Mutations in a minibinder against a Bacteroidales carboxypeptidase regulatory-like domain-containing protein

Target sequence: MKTSKLFTAFLAILGFQTQSCTEVEEAPDEYGCPYTTFKTNGTVQDENGNKIKGAEVNVNINVIIEREDSTGATHNDTIGQFNKASVSDKKGNYEVAMRGDGYGKFYYEVITNKDGYEPDTIRKEVQSKDLEHLKEGTWGTILKNKIDIVLKKK

Starting binder sequence: NFLDYMSKKELRNYLRYNIEKIYKRAKELGLNLSKEQVIELFEMAVKDPKIPEKPKYMYRHIIKELKQ

Folding the sequences together gives this model.
Amino acid sequence: MKTSKLFTAFLAILGFQTQSCTEVEEAPDEYGCPYTTFKTNGTVQDENGNKIKGAEVNVNINVIIEREDSTGATHNDTIGQFNKASVSDKKGNYEVAMRGDGYGKFYYEVITNKDGYEPDTIRKEVQSKDLEHLKEGTWGTILKNKIDIVLKKK
Amino acid sequence: NFLDYMSKKELRNYLRYNIEKIYKRAKELGLNLSKEQVIELFEMAVKDPKIPEKPKYMYRHIIKELKQ
């Protein structure tokens, strides 16, 4: 196969049909660079195990790196931030999926609200290696994090 | 760019993971690409003015990893 025809096939392998590698809600195969889709899912229940429909689950994900400052002290820097919400269904299930960038260490903040219940906040630090990895197209990686939520009545 | 913040080990693992995806996709399309061919193709992509700069940043890292 000639180099020019091979290059055209290679661009197809890279999924190149658009010139955008910016943040988008969709993860099409024509995307020309690696990306991460963060999927957060689980259940929303009350303290008795009853499923809660209509709870708004807001997921904030910070991409974190640990750095040493000039004094040798370490601190966490946020190098990316992604935020999206969804609503629990009649079975109490929710899923928040959002396109992002990053790999390594993440800080999750999950805030859940429902009328008649105290707001719930879950904060969790995770490593990408400990999350479930699923393939999405040529360049995409889905990082799944299961987070179950229990709401307390006001 | 988040690649700039990875440790050497994290970056190598990430790049090799993405290189594996390229070989797998190539085989699915009936292409048996050598390492030298992939290097040349990424070098051509880096030089192509129609390709945005953001993916080229990743391609340069892949080229460097493949040449080790």
């Amino acid at each position: 196969m000639k180099t020019s025809k091979l290059f055209t096939a290679f661009l197809a392998i890279l999924g190149f049909q658009t010139q955008s590698c910016t943040e988008v809600e969709e993860a099409p195969d024509e995307y020309g660079c690696p990306y991460t889709t963060f999927k957060t899912n689980g259940t929303v229940q009350d303290e008795n195990g009853n499923k809660i429909k209509g709870a708004e689950v807001n997921v904030n994900i910070n991409v974190i790196i640990e750095r040493e400052d000039s004094t040798g002290a370490t601190h966490n820097d946020t190098i990316g931030q992604f935020n999206k919400a969804s609503v629990s269904d009649k079975k109490g299930n929710y899923e928040v999926a959002m396109r992002g960038d990053g790999y390594g260490k993440f800080y999750y903040e999950v805030i859940t609200n429902k009328d008649g219940y105290e707001p719930d906040t879950i904060r969790k630090e995770v490593q990408s290696k400990d999350l479930e990895h699923l393939k999405e197209g040529t360049w995409g990686t889905i990082l799944k994090n299961k987070i179950d939520i229990v709401l307390k009545k006001k | 760019n988040f690649l700039d913040y990875m440790s050497k080990k994290e970056l190598r693992n990430y790049l090799r993971y993405n290189i594996e995806k390229i070989y797998k996709r190539a085989k699915e399309l009936g292409l048996n690409l050598s390492k030298e061919q992939v290097i040349e193709l990424f070098e051509m992509a880096v030089k192509d003015p129609k390709i945005p700069e953001k993916p080229k940043y990743m391609y340069r890292h892949i080229i460097k990893e493949l040449k080790q």

All structures and binding effects described here were computed, and none were measured.

The binder mutation L41→G was predicted to weaken binding relative to the starting design, the initial parent. From the second helix, L41 had packed against target L6, F7 and F10. The variant could not be placed reliably, but glycine has no side chain to cover this hydrophobic patch and may also have loosened the helix.

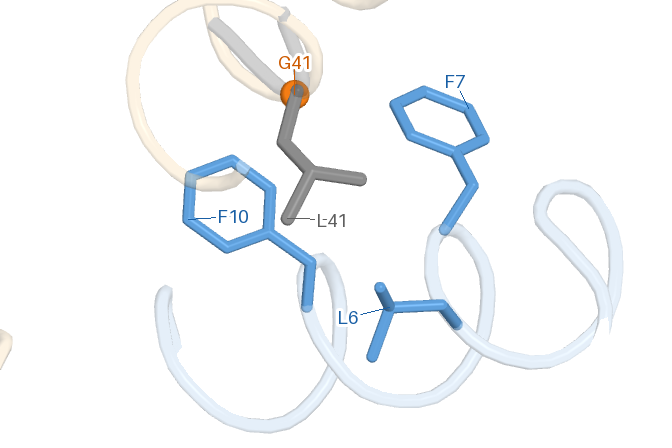
L41→G laid onto the parent's pose beside target L6, F7 and F10, with the old side chain gray, the new one orange and target residues blue. Throughout, dashed lines are the polar contacts of just the one model drawn; the text counts only contacts that most of the models share.

With M58→F, computed binding went up. In the third helix, methionine had touched target P34, whereas phenylalanine also reached C33 and W139. A flat aromatic ring probably suited the proline and tryptophan surfaces better than a flexible chain did. This variant became the parent.

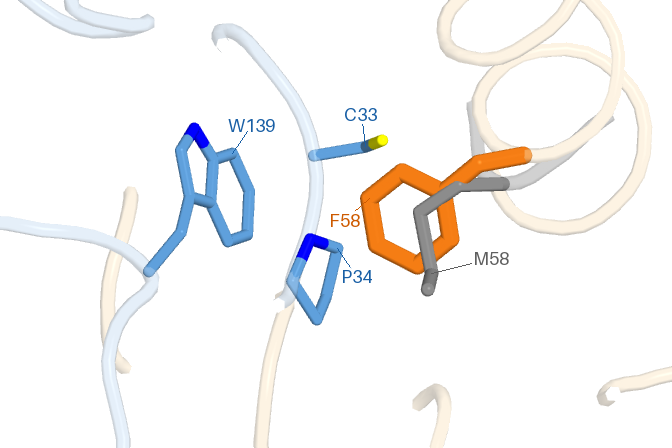
M58→F with target C33, P34 and W139.

R25→K + A26→P + L29→N was predicted to weaken binding. All three positions lay in the first helix near target I13. Lysine kept arginine's contact and proline moved against I13, while asparagine gave up most of leucine's packing. Lost hydrophobic contact or helix strain from proline could have been responsible, but the mutations were not separated.

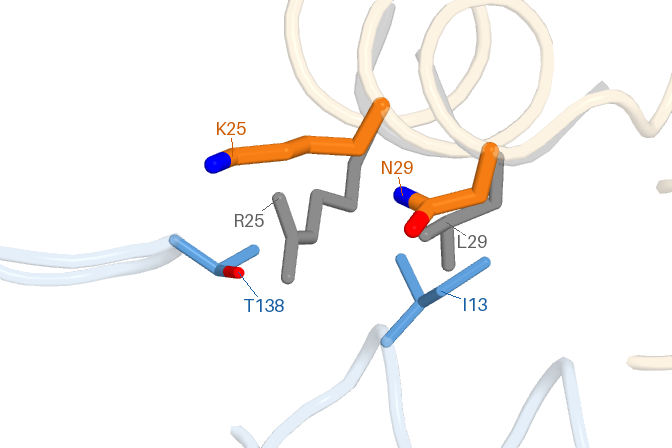
R25→K and L29→N with target I13 and T138.

Y17→W left computed binding about the same, and the parent was kept. The first-helix tyrosine had only grazed target K135, whereas tryptophan lay against H133, L134, K135 and T141 and hydrogen-bonded to T141. Losses elsewhere, including the salt bridge from binder K54 to target D101, may have offset the gain.

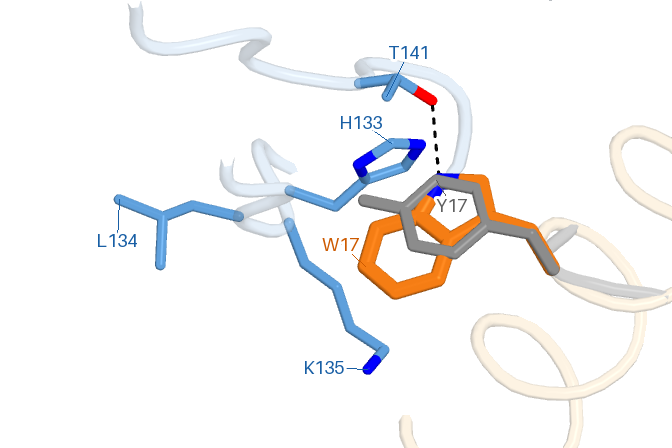
Y17→W with target H133, L134, K135 and T141, the old binder laid onto the new pose.

Predicted binding was essentially unchanged by L33→V. This loop leucine had packed against target L6, which the shorter valine hardly reached, so that contact appeared to contribute little.

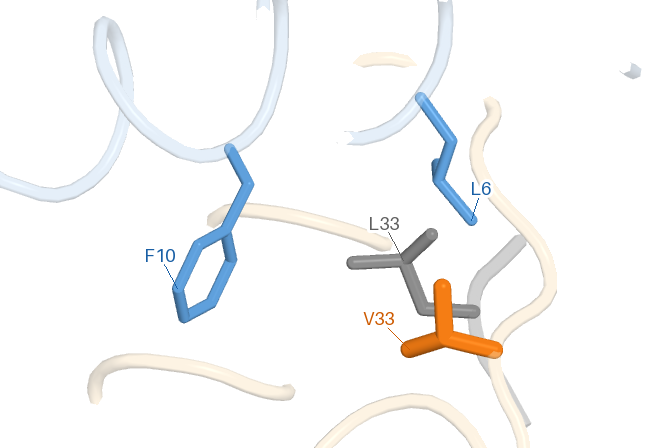
L33→V with target L6 and F10.

E10→D + F42→L + D48→F made no appreciable difference to computed binding. Neither acidic residue at binder position 10 held a steady contact. L42 kept target F10 but lost L14, while F48 packed against target F7, L11 and C21, a surface the aspartate had only skimmed. Gains and losses may have cancelled, and the variant was set aside.

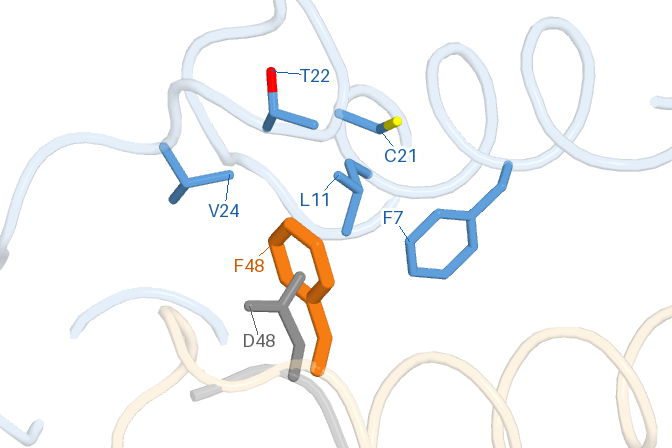
D48→F with target F7, L11, C21, T22 and V24.

With L41→F, computed binding stayed level. Phenylalanine covered the same target L6, F7 and F10 as leucine, although binder M44 lost target T3. The site seemed to accept a larger hydrophobic side chain without rewarding it.

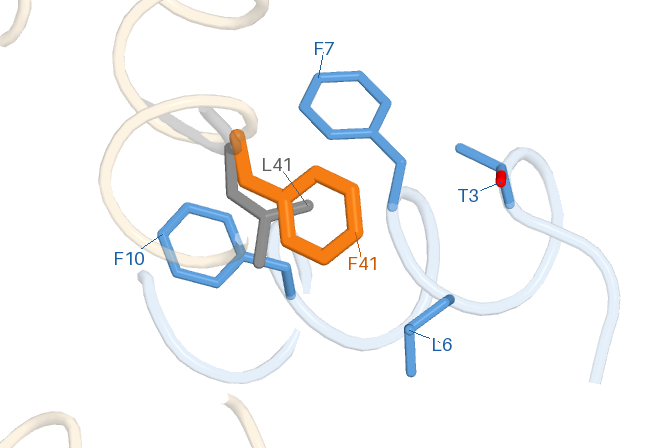
L41→F with target T3, L6, F7 and F10.

L29→T + L41→Q + I51→L was predicted to weaken binding greatly. The original residues had rested on target I13, the L6/F7/F10 patch and F16, respectively. No dependable pose emerged to show what replaced these contacts. Putting polar side chains at two hydrophobic sites was a plausible cause, though no single mutation could be blamed.

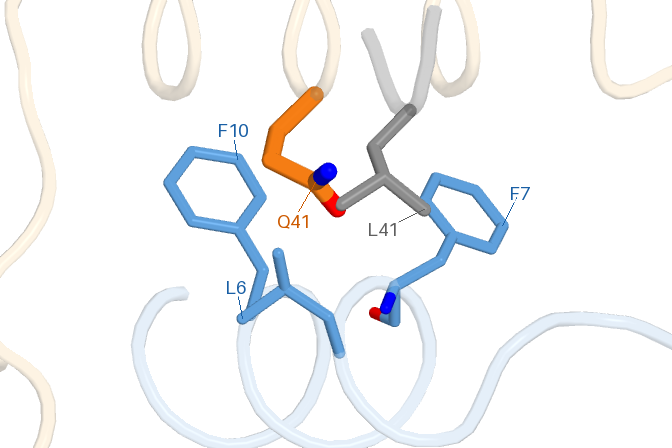
L41→Q with target L6, F7 and F10.

Computed binding went down sharply with Y5→W + R25→V + L33→W. In the parent, Y5 had packed against target I65, R67 and I79, R25 against I13, and L33 against L6. The variant's placement was uncertain, so crowding by the tryptophans and loss of arginine's reach both remained possible explanations.

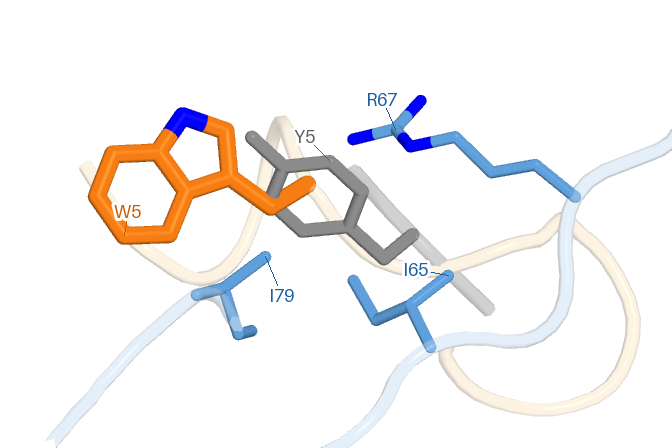
Y5→W with target I65, R67 and I79.

On its own, F42→L had little effect on predicted binding and was not adopted. Leucine in the second helix retained phenylalanine's contacts with target F10 and L14, and binder L33 and V38 also came against F10. An aromatic ring did not appear necessary here.

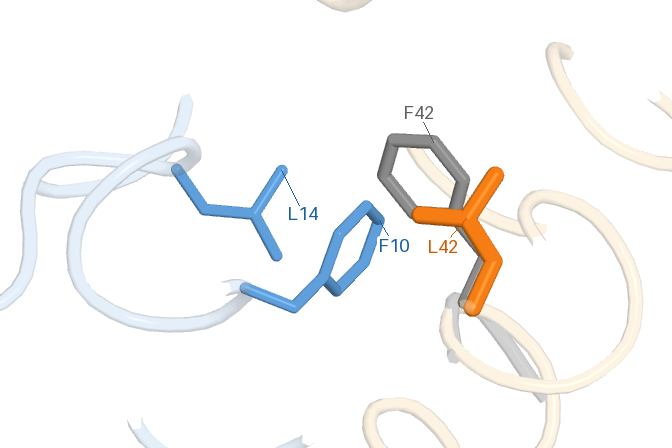
F42→L with target F10 and L14.

L29→F left computed binding much as it was. The ring kept target I13 and added A12, and binder R25 gained a hydrogen bond to target T138. These additions brought no evident benefit over leucine.

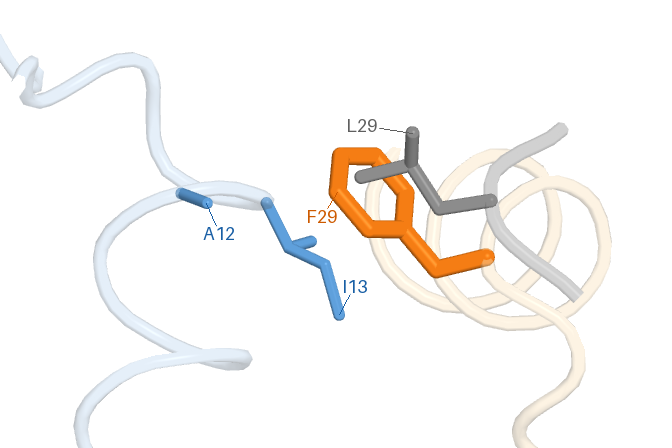
L29→F with target A12 and I13.

L33→H was predicted to weaken binding. Histidine still touched target L6, but the neighboring binder L31 no longer did. Since valine had been tolerated with little contact, the cost more likely came from placing a polar ring among hydrophobic residues or from disturbing the loop.

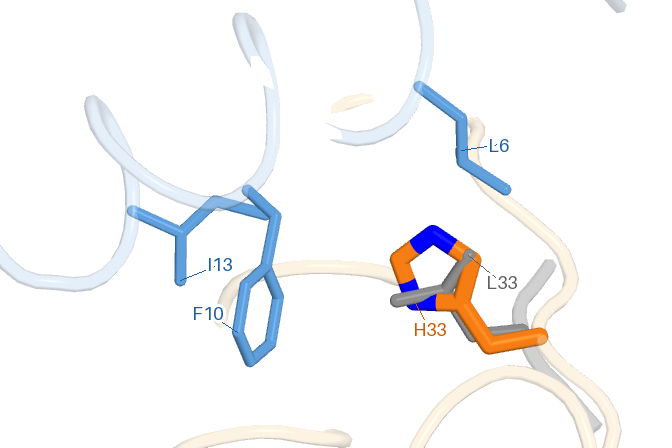
L33→H with target L6, F10 and I13.

With Y17→W + F42→L + P55→A, computed binding went up, and this variant became the parent. W17 again lay against target H133, L134, K135 and T141, hydrogen-bonding to T141, and L42 retained target F10 and L14. In the third helix, A55 kept proline's contact with target G32 but lost C33. Binder E10 now reached target G104 and binder K21 packed against K135 and W139, although the salt bridge to target D101 was lost. Y17→W and F42→L had each been neutral alone, which pointed to P55→A or to the combination, but the alanine was never tested separately.

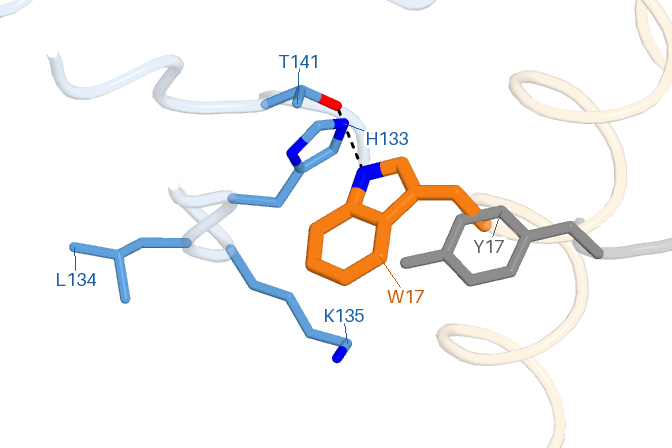
Y17→W with target H133, L134, K135 and T141.

Y14→F + W17→Y + F58→M was predicted to weaken binding severely. It removed the hydroxyl from Y14, which had packed against target P34 and Y103, and reversed two adopted mutations. No trustworthy pose was obtained. Giving up W17's broad contact and F58's packing on target P34 and W139 probably contributed, but the individual costs were unresolved.

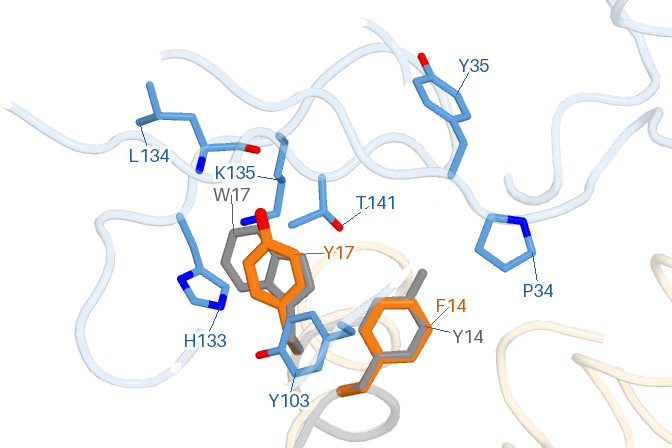
W17→Y and Y14→F laid onto the parent's pose, with target P34, Y35, Y103, H133, L134, K135 and T141.

Computed binding went down with L41→N. Asparagine still touched target L6, F7 and F10, but its amide was presumably a poor match for side chains that offer no hydrogen-bonding partner. Binder R25 also lost its hydrogen bond to the backbone of target I13. Together with the glycine and phenylalanine variants, this suggested that position 41 needed hydrophobic bulk.

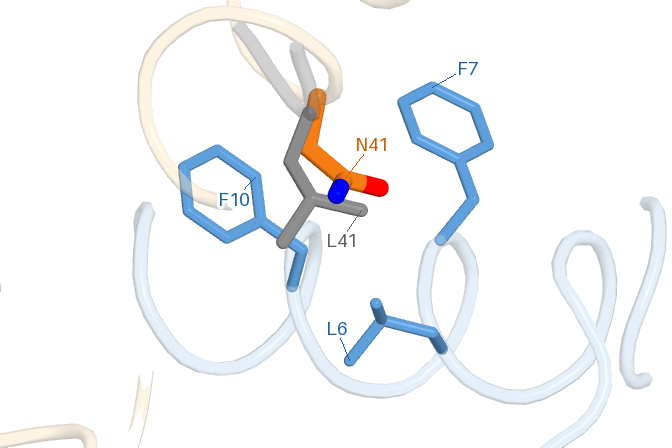
L41→N with target L6, F7 and F10.

E10→D was predicted to strengthen binding greatly and was carried into the parent. Both side chains packed against target G104 from the first helix, so the contacts did not explain the gain. The shorter aspartate may have fitted this loop better. The same mutation had been part of a neutral variant when position 10 had no steady contact, so its benefit may have depended on the surrounding design.

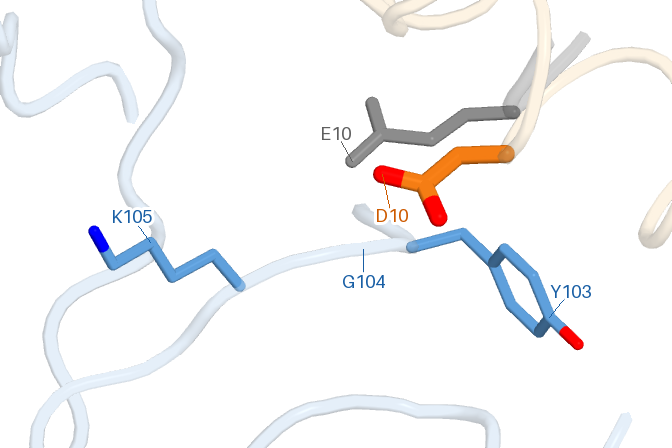
E10→D with target Y103, G104 and K105.

With F2→I + K21→M + R25→L, computed binding went down steeply. Near the binder's N-terminus, I2 exchanged target P34 for I79 while keeping D101 and G102. M21 retained target K135 but lost lysine's packing on W139 and its hydrogen bonds to T141 and the G140 backbone. L25 packed against target I13, K135 and T138 but could not replace arginine's hydrogen bonds to the I13 and T138 backbones. Removing these polar anchors was a likely cause, although the three effects were not separated.

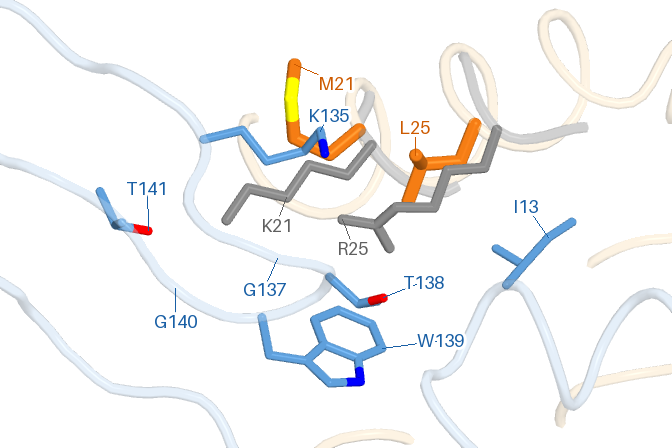
R25→L and K21→M with target I13, K135, G137, T138, W139, G140 and T141.

D48→F alone left predicted binding about level. The loop aspartate had only brushed target F7, whereas phenylalanine packed against F7, L11 and C21. The contacts did not explain why this larger footprint gave no gain, and the parent was retained.

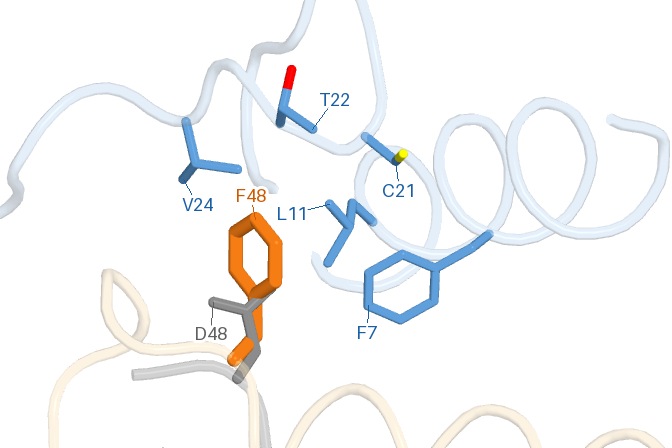
D48→F with target F7, L11, C21, T22 and V24.

R25→Y was predicted to weaken binding substantially. Tyrosine still packed against target I13 and T138, but arginine's hydrogen bonds to their backbones gave way to one with the G137 backbone. Binder K21 also lost target W139, and binder I22 lost I13. Arginine's long chain and multiple hydrogen-bond donors probably let it bridge two target segments in a way tyrosine could not.

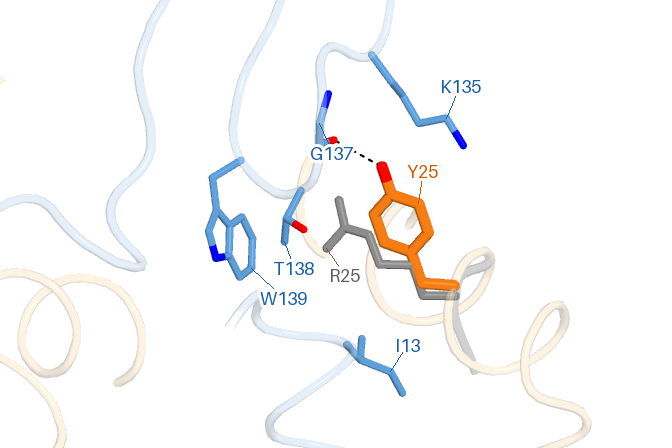
R25→Y with target I13, K135, G137, T138 and W139.

The best design overall carried E10→D + Y17→W + F42→L + P55→A + M58→F. It was predicted to bind far more strongly than the starting design, and its interface was modelled with confidence.

Final binder sequence: NFLDYMSKKDLRNYLRWNIEKIYKRAKELGLNLSKEQVIELLEMAVKDPKIPEKAKYFYRHIIKELKQ

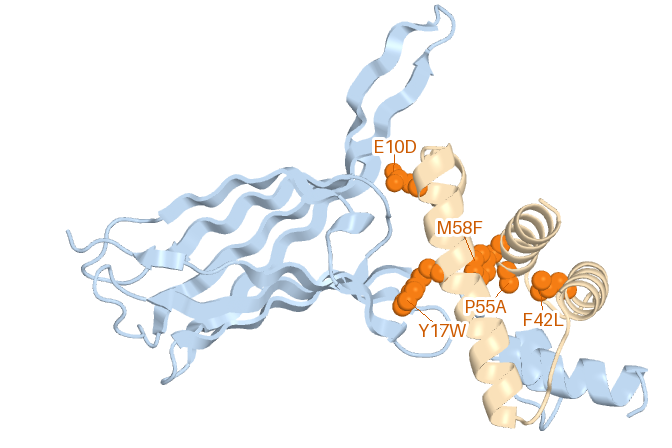
The final complex, with the target pale blue, the binder pale orange and side chains that differ from the start shown as orange spheres.

Overall, the predictions favored a binder that combined hydrophobic packing with a few specific hydrogen bonds. The target's L6, F7, F10 and L14 suited leucine or phenylalanine at binder positions 41 and 42, while target P34 and W139 favored phenylalanine over methionine at position 58. Along the first helix, the predictions favored aspartate at position 10 beside target G104 and arginine at position 25 between the target I13 and T138 backbones. Binder K21, hydrogen-bonded to target G140 and T141, also appeared worth keeping, though it was only changed in combination. W17 against target H133 to K135 and T141 helped, if at all, only as part of a set with L42 and A55.

The predictions disfavored glycine or a polar side chain at binder position 41, histidine at 33 and tyrosine at 25, and computed binding went down in every variant that replaced R25. Additional hydrophobic contact from phenylalanine at position 29 or 48 brought no predicted gain.